# Designing a minibinder against a Bacillus glutaredoxin domain-containing protein

The starting design is an 88-residue helical minibinder that lays its third and fourth helices across a largely helical face of the target, a glutaredoxin domain-containing protein from Bacillus.

Target sequence: MNLVMFKTVMCPKCAVISKFLRDQGVTFAVVDAEKQQKLVENFQIMSVPTTILLADDETEIARTTGVNPVELMELIHRLREGEMSNV

Starting design: QAFFSSFDASSYSSRELVRALRREFREARREIEEISDPRARRIFEEALSGLEHTLDELVEESGADREMLAFILEALLNLLRRARRANQ

Predicted structure:
């Protein structure tokens, strides 16, 4: 499983979320929604930030939009549970 | 009348906003303690603690951006709404 955050260059909400995720010790990828329009279309991204939990085959498991720390923690818990299962 | 229902971040100094946020973190912690499901309560506790740690970092950076502080408030309000639903 992989955690991915869709953002733009000028995104103060994204900065808050990045600090939050970094402090949790999770690894996440960043996608520039202005440059990666094909990914934006594929995942139907309507706003930034949008944080998505992907399966190993890159299908979407769950998402949260905006700054929603409970939903972010739910994604993190699922990510950690999946990492333990891969042992 | 709830403090957040009349809150306008643009009329507060950064110091006043941080002080108000600290009060609301204490209130949110009390609300979370009433969640009966231990798994849900733990997730809310972790979310609140993580958000408060993010606030601490913004304050320590001495350039605490009022806009970023307002987003901390937005996140806290989202957390509170979900916690109240969990208590229903």
């Amino acid at each position: 499983m992989n955690l991915v955050m869709f953002k733009t260059v000028m995104c103060p909400k994204c900065a808050v979320i990045s600090k939050f995720l970094r402090d949790q010790g999770v690894t996440f990828a960043v996608v520039d929604a202005e440059k990666q329009q094909k990914l934006v279309e594929n995942f139907q991204i309507m706003s930034v930030p949008t944080t998505i939990l992907l399966a190993d085959d890159e299908t979407e498991i769950a998402r949260t939009t905006g700054v929603n720390p409970v939903e972010l923690m739910e994604l993190i818990h699922r990510l950690r549970e999946g990492e333990m299962s891969n042992v | 009348q709830a403090f957040f229902s009349s809150f306008d971040a643009s009329s507060y100094s950064s110091r006043e906003l941080v002080r108000a946020l600290r009060r609301e973190f204490r209130e949110a912690r009390r609300e979370i303690e009433e969640i009966s499901d231990p798994r849900a309560r733990r997730i809310f506790e972790e979310a609140l603690s993580g958000l408060e740690h993010t606030l601490d970092e913004l304050v320590e950076e001495s350039g605490a951006d009022r806009e970023m502080l307002a987003f901390i408030l937005e996140a806290l309000l989202n957390l509170l709404r979900r916690a109240r639903r969990a208590n229903q």

The binder's Phe44, Ala47, Ala75 and Leu79 cover the target's Pro69 and Val70, while its Thr54, Leu58, Met68 and Phe71 meet the target helix running from Pro12 to Asp23. Salt bridges and hydrogen bonds surround these contacts.

All structures and binding outcomes here come from prediction, and none has been measured. Each round mutates the incumbent, the best design so far, and is judged against it.

## Round 1: tyrosine in place of Glu46, alanine in place of Asn78

The predicted effect of these mutations is much weaker binding. Tyr46, in the binder's third helix, rests against the target's Met73 and His77 but lacks glutamate's hydrogen bond to His77. Ala78, in the fourth helix, loses asparagine's hydrogen bond to the target's Val67 backbone. Either loss could matter.

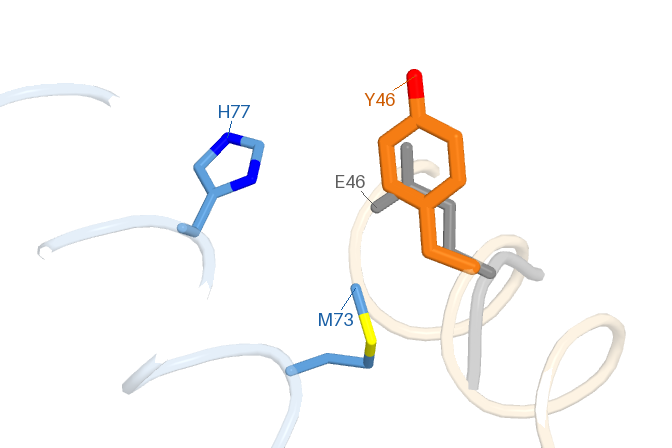
Tyrosine in place of Glu46 near the target's Met73 and His77, with the old side chain gray, the new one orange and target residues blue. Throughout, dashed lines are the polar contacts of just the one model drawn; some don't hold up in repeat predictions, and the text doesn't count them.

## Round 2: phenylalanine in place of Glu67

As a variant of the incumbent, this design is predicted to bind about equally well. Glu67, in the fourth helix, touches the target's Pro12, whereas phenylalanine finds no lasting contact. That touch appears dispensable, and the incumbent stays.

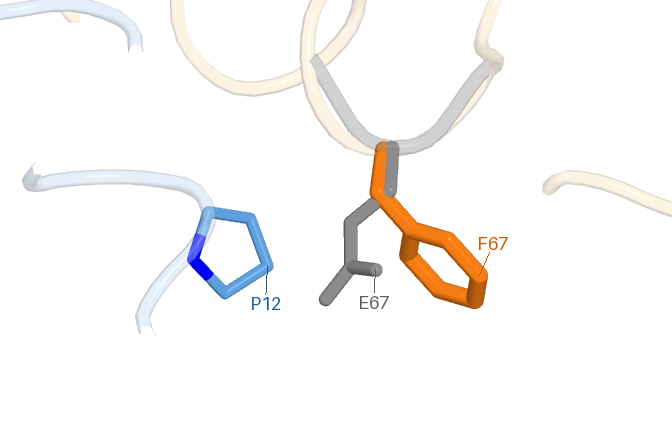
Phenylalanine in place of Glu67, with the target's Pro12.

## Round 3: isoleucine in place of Glu46, valine in place of Glu61

Relative to the incumbent, this pair makes the modelled interaction much weaker. Ile46 still meets the target's Met73, but its hydrocarbon side chain cannot hydrogen-bond to His77. In the binder's loop, Val61 gives up a salt bridge to the target's Lys19. The two losses cannot be separated here.

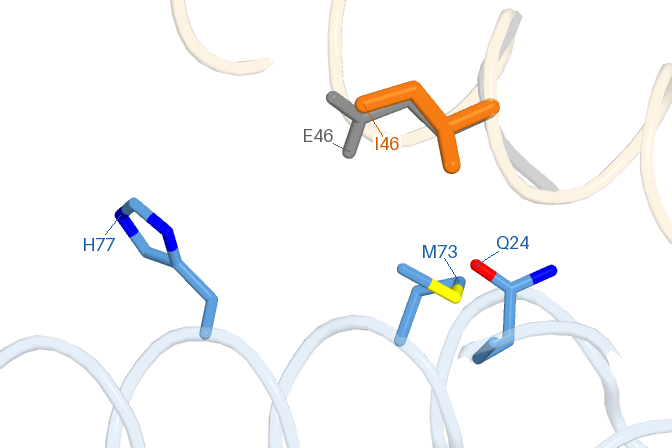
Isoleucine in place of Glu46, with the target's Gln24, Met73 and His77.

## Round 4: methionine in place of Glu46, glycine in place of Glu74

Introducing these mutations sharply lowers predicted affinity. Met46 keeps the contact with the target's Met73 but not the bond to His77. Gly74 removes a salt bridge to the target's Lys13, and glycine may also loosen the fourth helix. New contacts from the binder's Ile43 and Leu51 do not compensate.

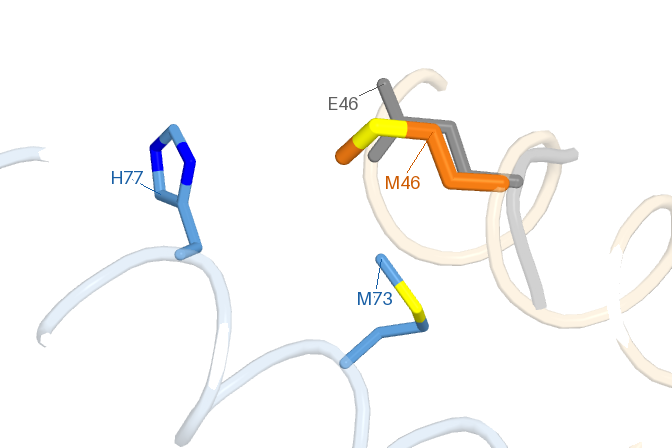
Methionine in place of Glu46, with the target's Met73 and His77.

## Round 5: glutamate in place of Arg39, leucine in place of Glu61

The sequence containing this pair is expected to bind about as tightly as the incumbent, which stays. Salt bridges to the target's Glu81 and Lys19 disappear, with Leu61 only grazing the lysine. Neither seems essential, which points suspicion in round 3 toward position 46.

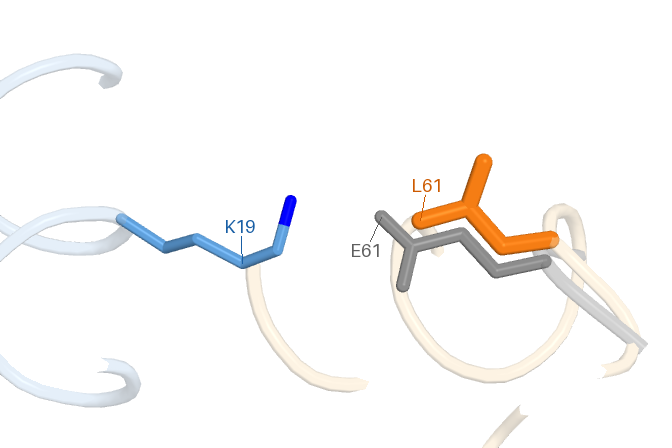
Leucine in place of Glu61, with the target's Lys19.

## Round 6: arginine in place of Glu34, valine in place of Thr54

The predicted effect of this pair is stronger binding. Position 34, in the second helix, has no steady target contact before or after. Val54, in the third, keeps threonine's contact with the target's Lys19 and adds Phe20. Exchanging a hydroxyl for a methyl group plausibly suits that aromatic neighbour, although neither mutation is tested alone. Both are carried forward in the new incumbent.

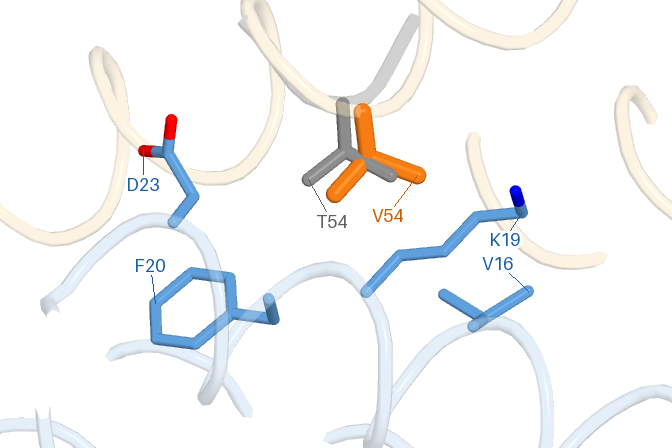
Valine in place of Thr54, with the target's Val16, Lys19, Phe20 and Asp23.

## Round 7: arginine in place of His53

As a variant of the incumbent, the arginine design is an equally effective binder in the prediction. His53, in the third helix, hydrogen-bonds to the target's Asp23, and arginine forms a salt bridge there instead. One polar partnership seems as good as the other, so histidine stays.

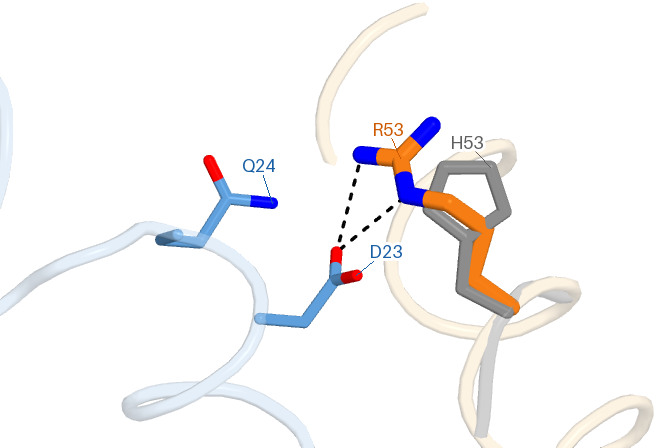
Arginine in place of His53, with the target's Asp23 and Gln24.

## Round 8: histidine in place of Phe44, serine in place of Arg82

Relative to the incumbent, these mutations leave the modelled interaction about as strong. His44 preserves the contact with the target's Val70. Ser82, in the fourth helix, hardly reaches Val70 and loses arginine's salt bridge to the target's Glu71. Polar contacts gained at the target's Lys13 and Val67 may offset this. Neither mutation is kept.

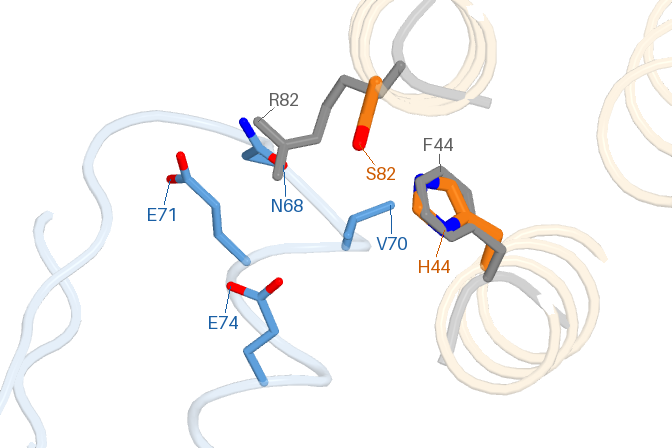
Serine in place of Arg82 and histidine in place of Phe44, with the target's Asn68, Val70, Glu71 and Glu74.

## Round 9: tryptophan in place of Glu46, tyrosine in place of Glu57

Introducing this pair lowers predicted affinity. Trp46 lies against the target's Met73 and His77 without the hydrogen bond. Tyr57 touches the target's Lys19 but cannot keep glutamate's salt bridge to it. Bulk seems a poor substitute for polar pairing, though either mutation could be responsible.

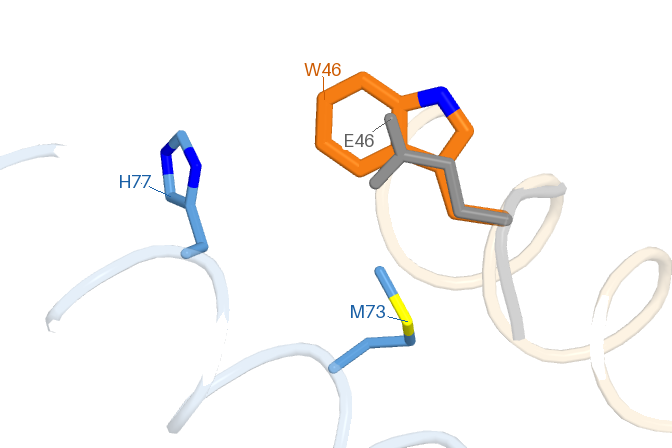
Tryptophan in place of Glu46, with the target's Met73 and His77.

## Round 10: glutamine in place of Glu46

The sequence containing glutamine is expected to bind with roughly unchanged tightness. Gln46 retains both the contact with the target's Met73 and the hydrogen bond to His77, suggesting that the bond matters more than the negative charge. The incumbent stays.

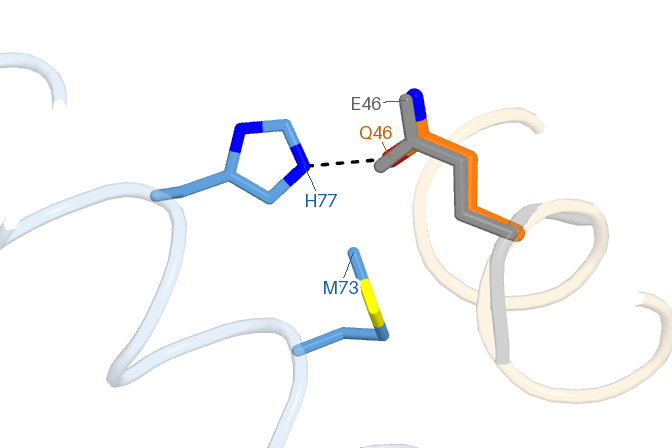
Glutamine in place of Glu46, with the target's Met73 and His77.

## Round 11: histidine in place of Arg82

The computed effect of this mutation is weaker binding. Arginine's contact with the target's Val70 and salt bridge to Glu71 give way to a faint touch on Asn68. Yet serine also loses that bridge in round 8, with no net penalty, so the contacts do not fully explain this result.

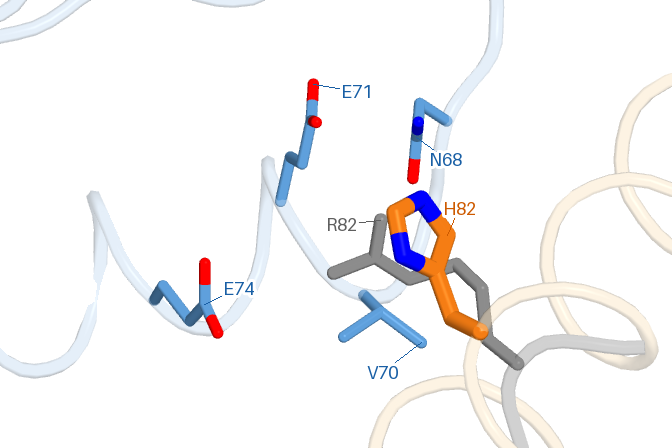
Histidine in place of Arg82, with the target's Asn68, Val70, Glu71 and Glu74.

## Round 12: alanine in place of Phe71

As a variant of the incumbent, the alanine design is predicted to be a stronger binder. Phe71, in the fourth helix, meets the target's Pro12 and Lys13; alanine keeps only Lys13. However, the binder's Met68 now reaches Pro12 and its Ile72 reaches Val16, while some third-helix contacts lapse. Removing the ring may let the fourth helix settle more snugly. This design becomes the incumbent.

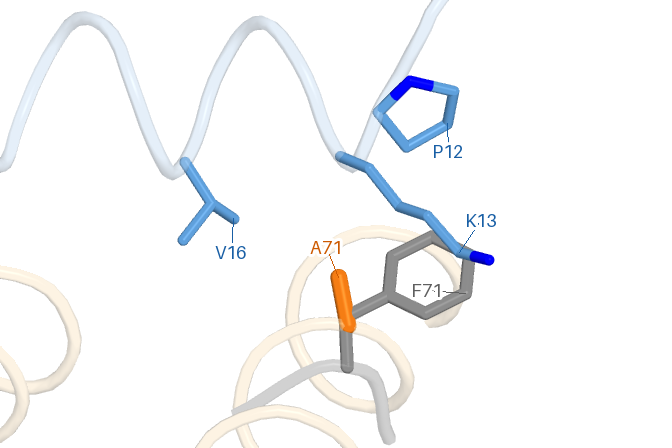
Alanine in place of Phe71, with the target's Pro12, Lys13 and Val16.

## Round 13: alanine in place of Glu67, serine in place of Arg82

Relative to the incumbent, this pair makes the modelled interaction neither stronger nor weaker. Ala67 still touches the target's Pro12. Ser82 gives up the target's Val70 and the salt bridges to its Glu71 and Glu74, so these again appear expendable. The incumbent stays.

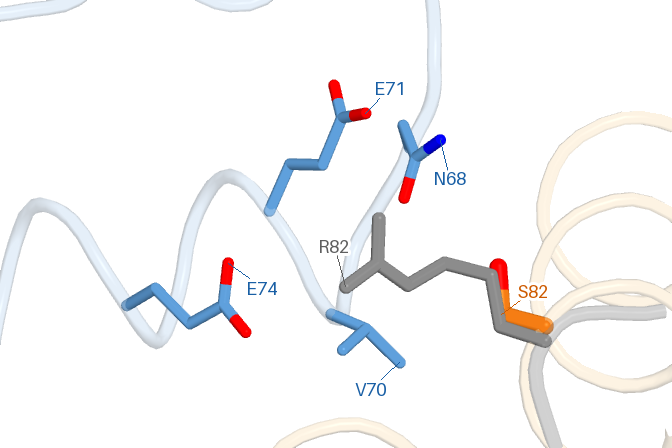
Serine in place of Arg82, with the target's Asn68, Val70, Glu71 and Glu74.

## Round 14: aspartate in place of Glu74, lysine in place of Ala75

Introducing these mutations greatly lowers predicted affinity. The shorter Asp74 loses the salt bridge to the target's Lys13. Lys75 extends beyond alanine's partners, the target's Val67 and Pro69, to Val16 and Ile17, while the binder's Met68 loses Val16 and Lys19. A long, charged side chain probably fits this nonpolar site badly, though aspartate may share the blame.

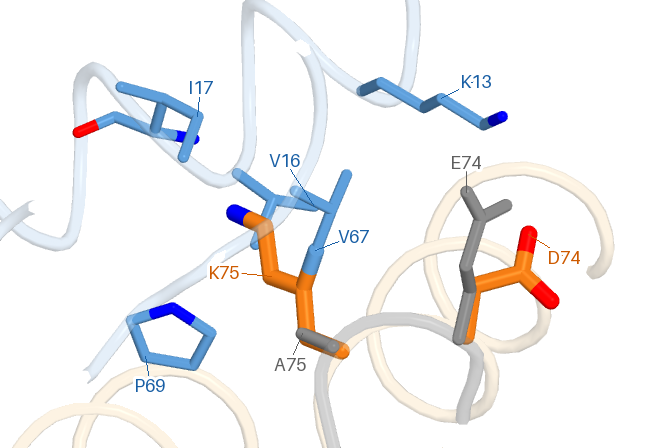
Lysine in place of Ala75 and aspartate in place of Glu74, with the target's Lys13, Val16, Ile17, Val67 and Pro69.

## Round 15: glutamine in place of Glu46, glutamate in place of Met68

The sequence containing this pair is expected to bind about as tightly as the incumbent, which stays. Gln46 preserves the bond to the target's His77. Met68 spans the target's Pro12, Ala15, Val16 and Lys19, whereas glutamate touches only Pro12. The contacts do not reveal why this costs so little.

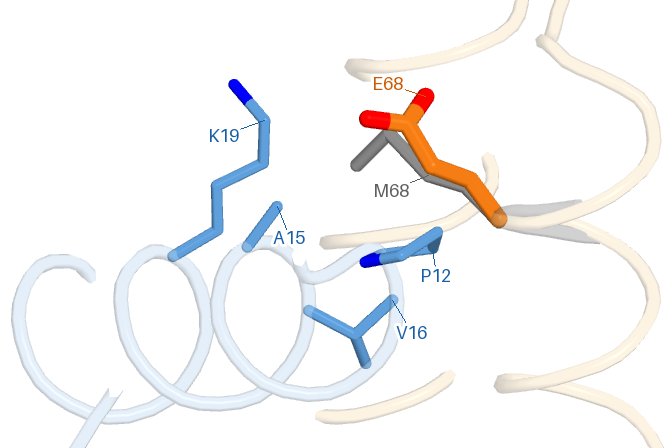
Glutamate in place of Met68, with the target's Pro12, Ala15, Val16 and Lys19.

## Round 16: glutamine in place of Glu46

The expected effect of glutamine alone, now alongside Ala71, is essentially unchanged binding. Like glutamate, it rests on the target's Met73 and hydrogen-bonds to His77. The incumbent stays.

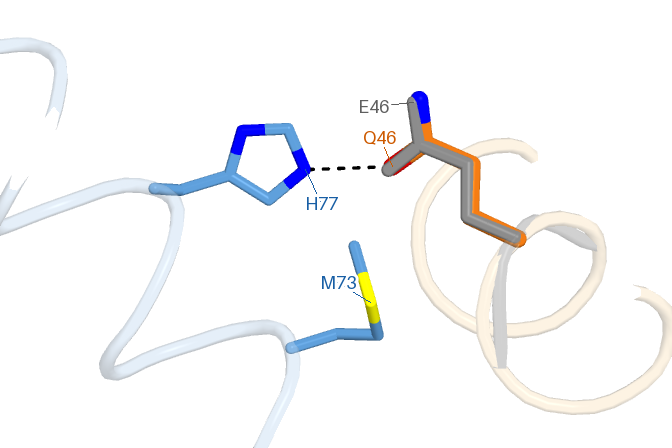
Glutamine in place of Glu46, with the target's Met73 and His77.

## The resulting design

The best design is the incumbent from round 12, carrying arginine in place of Glu34, valine in place of Thr54 and alanine in place of Phe71. Its interface is modelled with confidence, and it is predicted to bind more strongly than the starting design.

Final design: QAFFSSFDASSYSSRELVRALRREFREARREIERISDPRARRIFEEALSGLEHVLDELVEESGADREMLAAILEALLNLLRRARRANQ

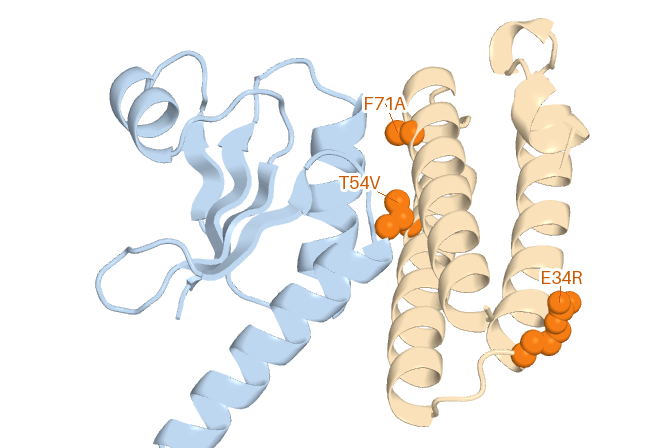
The final complex, with the target pale blue, the binder pale orange and side chains that differ from the start as orange spheres.

## What this target wants from a binder

The predictions favor compact, nonpolar contact. The binder's Ala47, Ala75 and Leu79 cover the target's Pro69 region, and Val54 meets its Lys19 and Phe20. Alanine is preferred to phenylalanine at binder position 71, the only gain traced to a single mutation.

At binder position 46, they favor glutamate or glutamine, which hydrogen-bond to the target's His77. Every design with a hydrophobic or aromatic residue there fares worse, although each carries a second mutation. The binder's Glu74 and Asn78, partners of the target's Lys13 and Val67 backbone, are worth keeping on similarly paired evidence.

Binder positions 39, 44, 53, 61, 67 and 68 each tolerate some substitution, and position 82 accepts serine in the pairs tried. The predictions discourage histidine at 82, a long, charged residue at 75, and trading the hydrogen bond at 46 for bulk.